The target was a predicted DNA-binding protein from Desulfobacula, or possibly one domain of it. The site was a largely helical surface, with several leucines bordered by charged side chains, and the binder was a nanobody.

Target sequence: MDTATFIKVSRKALGLTQDQLSPLINKKRYNISFYESGKTTPPGDVVLKIIQLRFPELCLSDTHSKSEDNPKTGKKQTESPKMLVA

Starting nanobody: QVQLVESGGGLVQAGGSLRLSCAASGSDFIFLNAGWYRQAPGKQRELVATIEGDGSTDYADSVKGRFTISRDNAKNTVYLQMNSLKPEDTAVYYCRHLLAYDGSYESYWGQGTQVTVSS

Modelled complex:
Amino acid sequence: MDTATFIKVSRKALGLTQDQLSPLINKKRYNISFYESGKTTPPGDVVLKIIQLRFPELCLSDTHSKSEDNPKTGKKQTESPKMLVA
Amino acid sequence: QVQLVESGGGLVQAGGSLRLSCAASGSDFIFLNAGWYRQAPGKQRELVATIEGDGSTDYADSVKGRFTISRDNAKNTVYLQMNSLKPEDTAVYYCRHLLAYDGSYESYWGQGTQVTVSS
């Protein structure tokens, strides 16, 4: 699966229009249109943000704070969680 | 303020069924995806089932064919229908919603509900 197809499939799986995805990944709609058509290669951070949106469980496996108790305290972070696949 | 309220857990005999519910309170959010997770004593939390904004689903191999995740969009409620329960399904079950607000997104978790399957 190429990057253009991955972005388009991921957006549709989330049920989002390009305008709705735009603020979530901090890219203008026309950038997303170019990524999805293969006209422009997306930056790596855009691909990672989309992975975080599609597969949030991968971010949980990378969590630093191992919350064992009731995970009521969901963390709002100014920095996005970094997902690392070993 | 989004809160998730889980219900439907309990004690059931092997071969039985339970239906878990996870309702998101609040308004004016976009549903992105949700999942059910479980954690047995002494084990890591594991993903059980997911549902995407377009309605597509996925399951852990250990529950395929026995569990079904679904969502009622009007009630902002995600369900896990658990059939043919086994003692190995005994765990605390947690739901997670990923919701978007006003150009941002956040994960929300339920409080956890105990499922105990006796032989």

Numbering is sequential along each chain, with no antibody scheme. Initially, the binder's L32, L98, A100 and Y105 covered a patch formed by target L16, L24 and L53, and its N33 hydrogen-bonded to the L53 backbone. CDR2 engaged target A13 and R54, while binder R96 lay against target P56 and framework residues Y37 and L47 against target E57. All structures and outcomes here came from prediction, and none was confirmed by experiment.

## Mutant 1: D54W

With D54W in CDR2, computed binding went down from that of the starting design. The aspartate had rested against target A13 and shared a main-chain hydrogen bond with it, whereas the mutant could not be placed reliably. Tryptophan has the same backbone groups, so its bulk may have been the difficulty.

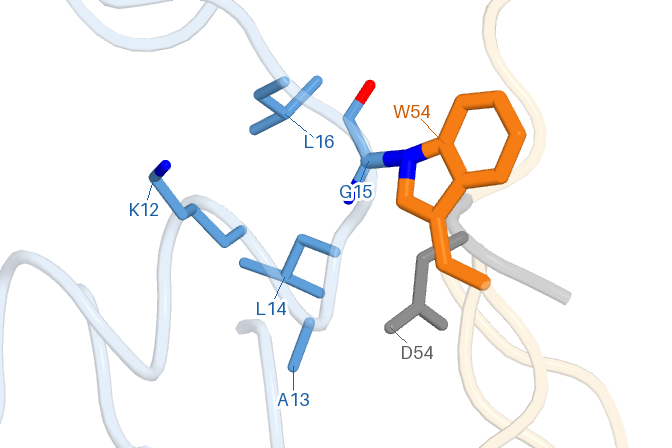
D54W beside target K12, A13 and L14, with the old side chain gray, the new one orange and target residues blue. In every panel, a dashed line is a polar contact in that particular model; the text follows the consensus of the predictions, so the two can differ.

## Mutant 2: S56T, D102Y, S104T

S56T in CDR2, combined with D102Y and S104T in CDR3, ranked worse. Of the original residues, only S104 reached the target at all consistently, grazing L24. The new pose was uncertain, and the contacts did not explain the loss.

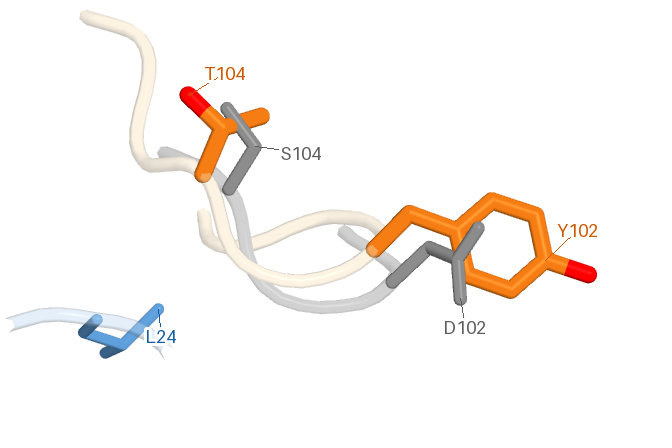
S104T and D102Y overlaid on the earlier pose, with target L24.

## Mutant 3: D54Y

The predicted effect of D54Y was negative. No dependable arrangement replaced the aspartate's contact with target A13. Together with the tryptophan result, this suggested that a large aromatic ring was hard to accommodate at this turn of CDR2.

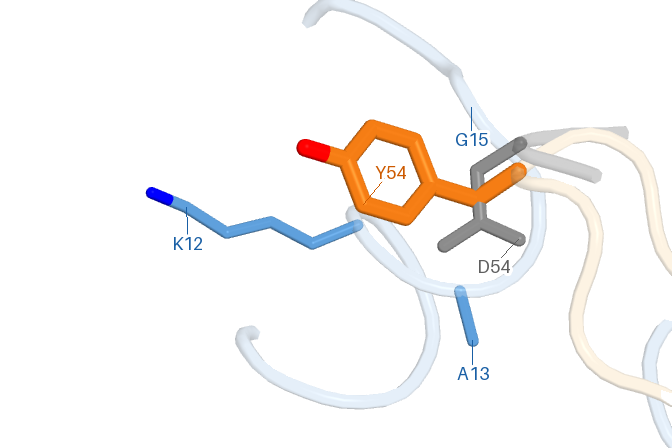
D54Y with target K12, A13 and G15.

## Mutant 4: F31Y

The modelled interface deteriorated with F31Y in CDR1. The phenylalanine had only brushed target L14, and the tyrosine's position was left unresolved. So marginal a contact offered no clear reason why an added hydroxyl should matter.

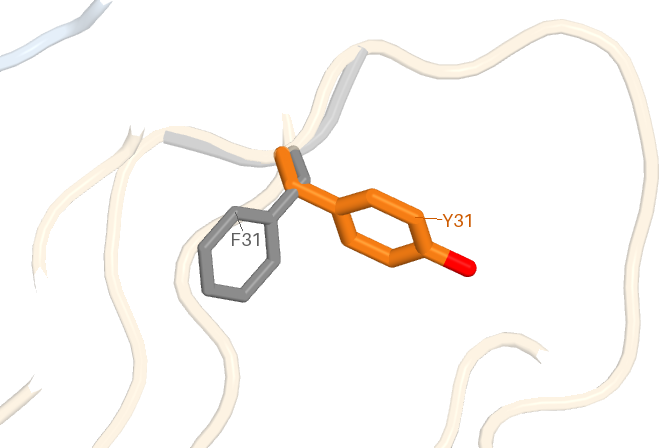
F31Y superimposed on the earlier pose, with no target residue near enough to draw.

## Mutant 5: E52S, R96F

Pairing E52S in CDR2 with R96F in CDR3 was inferior by the score. E52 had formed a salt bridge with target R54, and R96 had leaned on target P56. The mutant had no trustworthy pose. Serine cannot keep an ion pair, and phenylalanine is much stiffer than arginine, so either replacement could have been responsible.

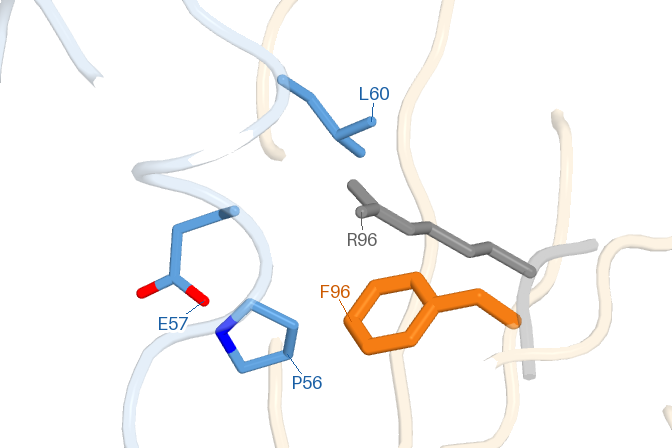
R96F near target P56, E57 and L60.

## Mutant 6: R96P, L98V, Y105I

The CDR3 replacements R96P, L98V and Y105I together lowered computed binding. Previously R96 had met target P56, L98 had met L53, and Y105 had spanned L24 and L53. The new contacts could not be established. Smaller side chains may have fallen short of the leucines, or proline may have disturbed the strand entering CDR3.

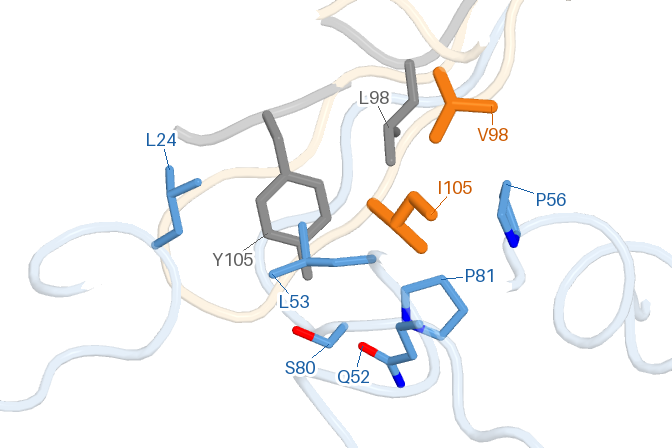
Y105I and L98V laid onto the earlier pose, near target L24, Q52, L53 and P56.

## Mutant 7: N33L, E106D

N33L in CDR1 with E106D in CDR3 ranked worse, and the docking became uncertain. N33 had hydrogen-bonded to the backbone of target L53, while E106 had merely skimmed target K75. A leucine side chain cannot make that bond, which was a plausible cause, although neither change was tested alone.

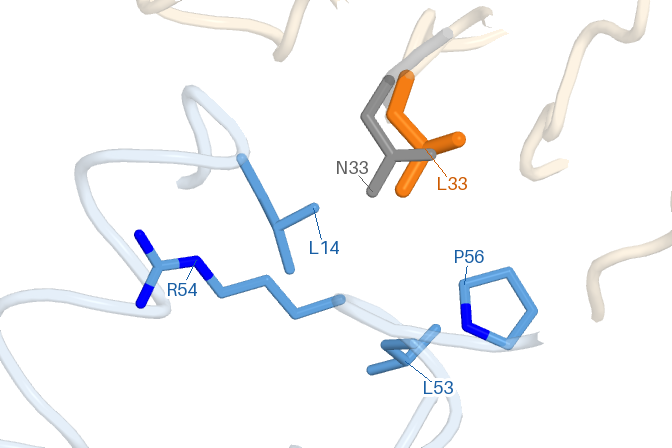
N33L among target L14, L53, R54 and P56.

## Mutant 8: L32R

Computed binding fell with L32R in CDR1. The leucine had nestled against target L16 and L24, and the arginine mutant found no well-defined placement. Bringing a charge onto these nonpolar side chains was probably costly.

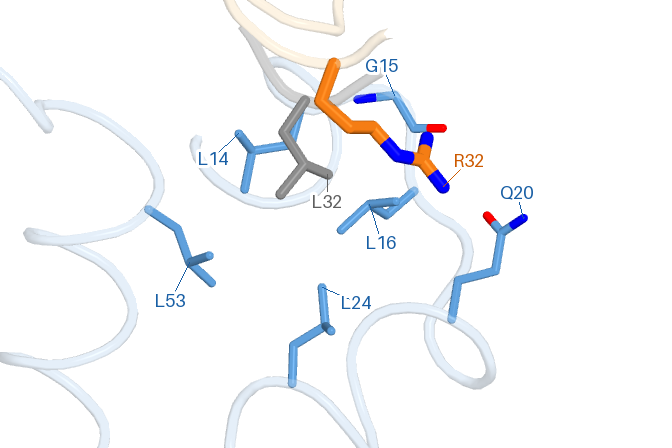
L32R overlaid on the earlier pose, near target L14, L16, Q20, L24 and L53.

## Mutant 9: L32F

L32F had a negative predicted effect. Leucine's fit against target L16 and L24 again gave way to an unreliable pose. Since both arginine and phenylalanine lost ground, I inferred that size and shape mattered here, and that being hydrophobic was not enough.

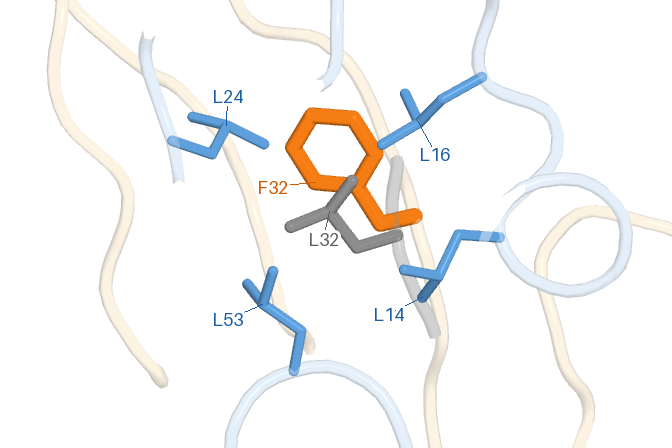
L32F set on the earlier pose, with target L14, L16, L24 and L53.

## Mutant 10: R96Y, L98D

With R96Y and L98D in CDR3, the modelled interface deteriorated. The old side chains had touched target P56 and L53 respectively, and the new ones could not be located with confidence. Aspartate would be a poor neighbour for that leucine, but its effect could not be separated from the tyrosine's.

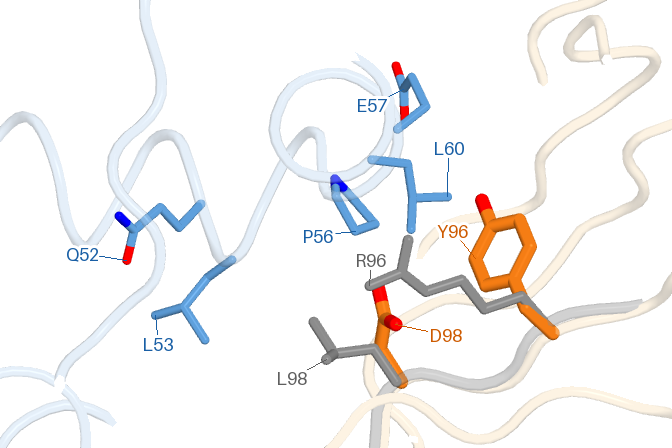
L98D and R96Y superimposed on the earlier pose, near target L53, P56 and E57.

## Mutant 11: R96K

R96K was inferior by the score, so the starting design remained the current lead. Arginine had lain along target P56, while the lysine mutant's pose was ambiguous. Both are positively charged, which hinted that arginine's reach or flat guanidinium group mattered.

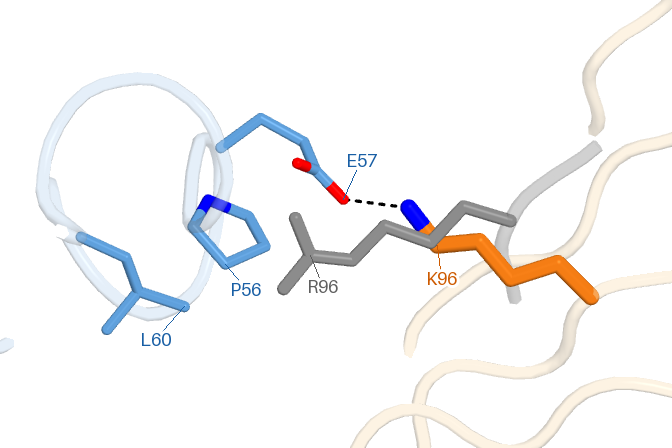
R96K beside target P56, E57 and L60.

## Mutant 12: I30R

With I30R in CDR1, computed binding went up. Isoleucine had made only glancing contact with target L16 and Q20, whereas arginine settled against Q20. A long side chain with a polar tip plausibly suited this rim of the leucine patch. The nanobody also shifted, bringing its E52 against target A13, so the gain may not have been wholly local. This mutant became the current lead.

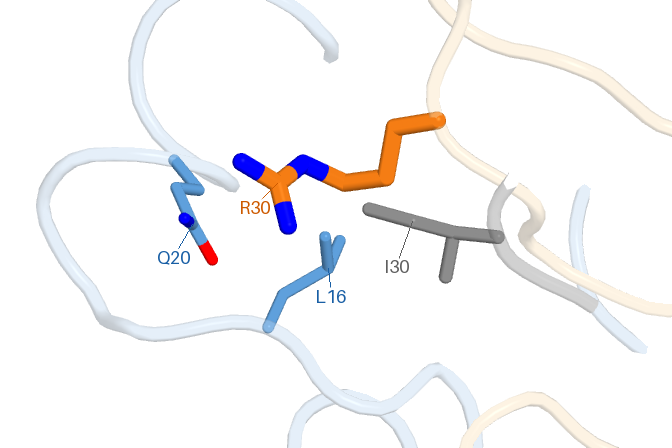
I30R with target L16 and Q20.

## Mutant 13: D54N, E106H

Adding D54N in CDR2 and E106H in CDR3 ranked better than the current lead. Asparagine kept the aspartate's contacts with target K12 and A13, including the main-chain bond to A13, and added a hydrogen bond to the K12 backbone. Unlike the aromatics tried here, it preserved aspartate's size, and its amide could donate to a carbonyl.

E106 had by then been hydrogen-bonded to target T78, but histidine made no lasting contact. As the pose adjusted, binder L47 regained target E57 and binder Y105 slipped off target L24. The asparagine offered an attractive explanation, but was not isolated. Both replacements were carried forward.

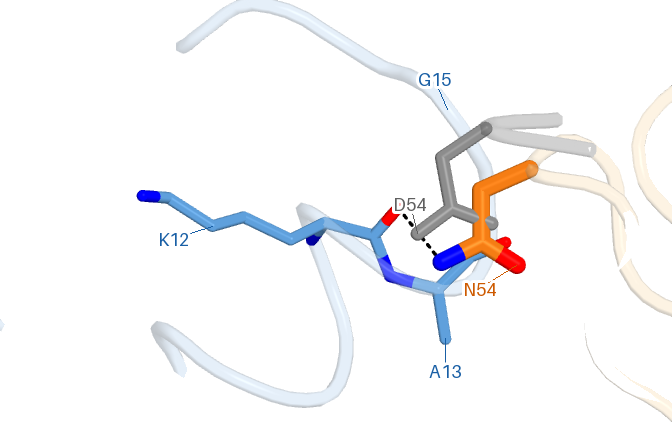
D54N beside target K12, A13 and G15.

## Mutant 14: L98M

The modelled interface improved with L98M in CDR3. Leucine had contacted target L53, while methionine, in a shifted pose, reached both L53 and P56. Its longer, unbranched chain seemed better able to follow this nonpolar surface, and it joined the current lead.

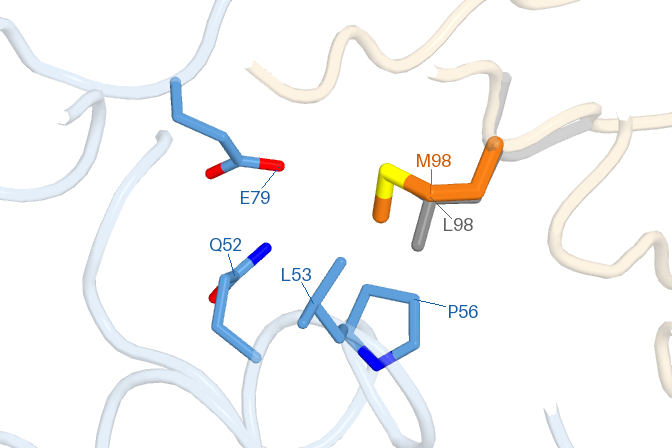
L98M near target Q52, L53 and P56.

## Mutant 15: E52Y, S104T

E52Y in CDR2 with S104T in CDR3 left computed binding about level. Tyrosine stayed against target A13 and exchanged the salt bridge with target R54 for packing against that arginine and a hydrogen bond to its backbone. T104, like the serine, just grazed target L24. The binder moved, and its Y37 lost a hydrogen bond to target E57. Gains and losses may have cancelled, and the current lead was retained.

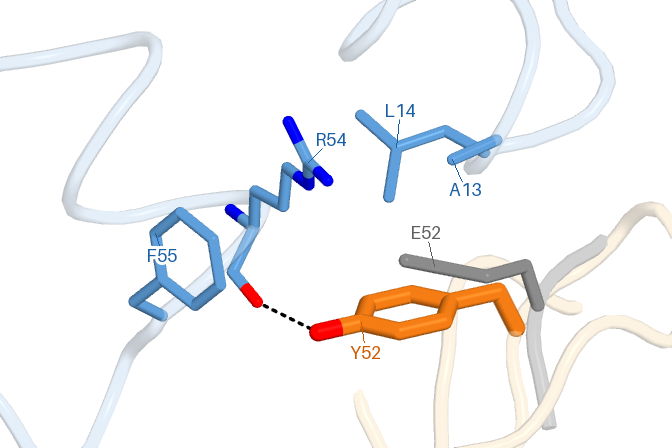
E52Y with target A13, L14, R54 and F55.

## Mutant 16: E52Y, M98L, S104T

The combination of E52Y, M98L and S104T ranked worse than the current lead. Y52 and T104 behaved as in the preceding mutant, and the pose again shifted at the cost of binder Y37's bond to target E57. The restored leucine touched target L53 but no longer P56. As the only sequence difference between these two mutants, it reinforced the case for keeping methionine.

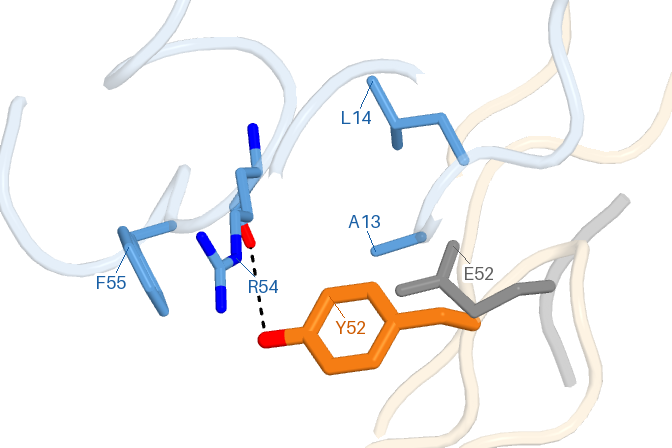
E52Y in this mutant, beside target A13, L14, R54 and F55.

## Mutant 17: A34S, E52Y, S104T

For A34S in CDR1 together with E52Y and S104T, the predicted effect was positive, and all three were kept. Y52 again lay against target A13 and R54 and bonded to the R54 backbone, while T104 stayed marginal. In the altered pose, binder N33 gained a hydrogen bond to the R54 backbone, and binder Y37 traded its bond to target E57 for packing. Binder R30 and A100 lost their packing against target Q20 and L24 respectively.

Only A34S distinguished this from mutant 15, so serine made the difference in this background. Neither alanine nor serine held a steady target contact, suggesting an indirect effect, perhaps through positioning neighbouring N33.

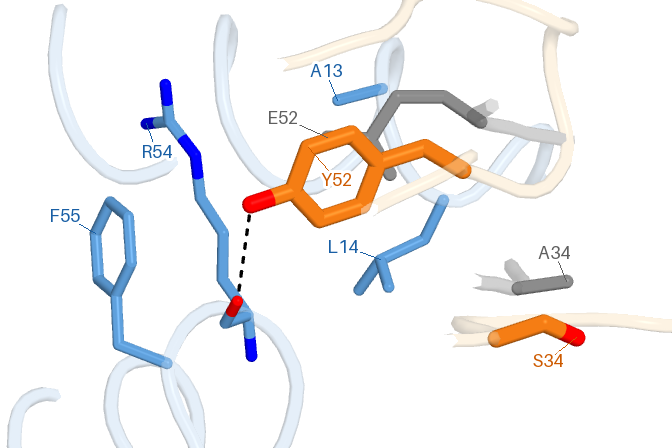
E52Y and A34S with target A13, L14, R54 and F55.

## The resulting design

Mutant 17 was the best overall and ranked far better than the start. It carried I30R, A34S, E52Y, D54N, L98M, S104T and E106H, and its interface was predicted with confidence.

Final nanobody: QVQLVESGGGLVQAGGSLRLSCAASGSDFRFLNSGWYRQAPGKQRELVATIYGNGSTDYADSVKGRFTISRDNAKNTVYLQMNSLKPEDTAVYYCRHMLAYDGTYHSYWGQGTQVTVSS

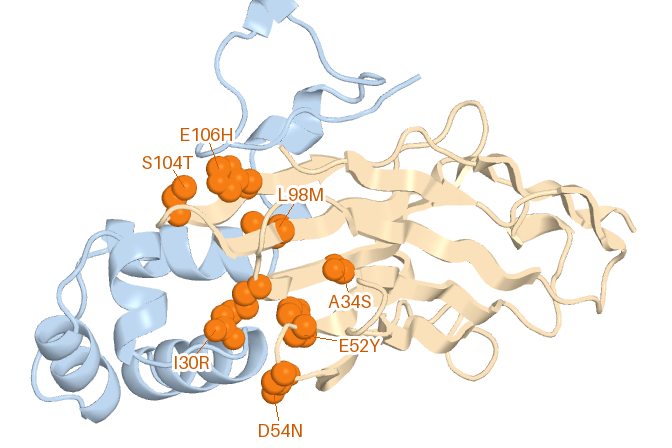
The whole final complex, with the target pale blue, the binder pale orange and side chains that differ from the start as orange spheres.

## What this target wanted

The predictions favoured well-fitted nonpolar side chains over target L16, L24, L53 and P56: leucine at binder position 32 and methionine at 98. Alongside them, binder Y105 finally covered L24 and L53 and bonded to target Q52, and arginine at 96 was preferred to lysine against P56. The framework completed the interface, with Y37 and L47 on target E57, and R45 and W109 on target M83, though these were never varied.

They also favoured hydrogen bonds to the target's backbone: from binder N33 to L53 and R54, from G53 to A13, and from a compact asparagine at 54 to K12 and A13. Tyrosine at 52 bonded to the R54 backbone too, but belonged to an improved design only with serine at 34. Arginine at 30 helped when introduced, although its packing did not persist.

The changes to avoid, by these predictions, were large aromatics at 54, arginine or phenylalanine at 32, tyrosine at 31 and replacing R96. Removing the amide at 33 or putting smaller or acidic side chains on the leucine patch also looked unfavourable, though that evidence came only from combined replacements.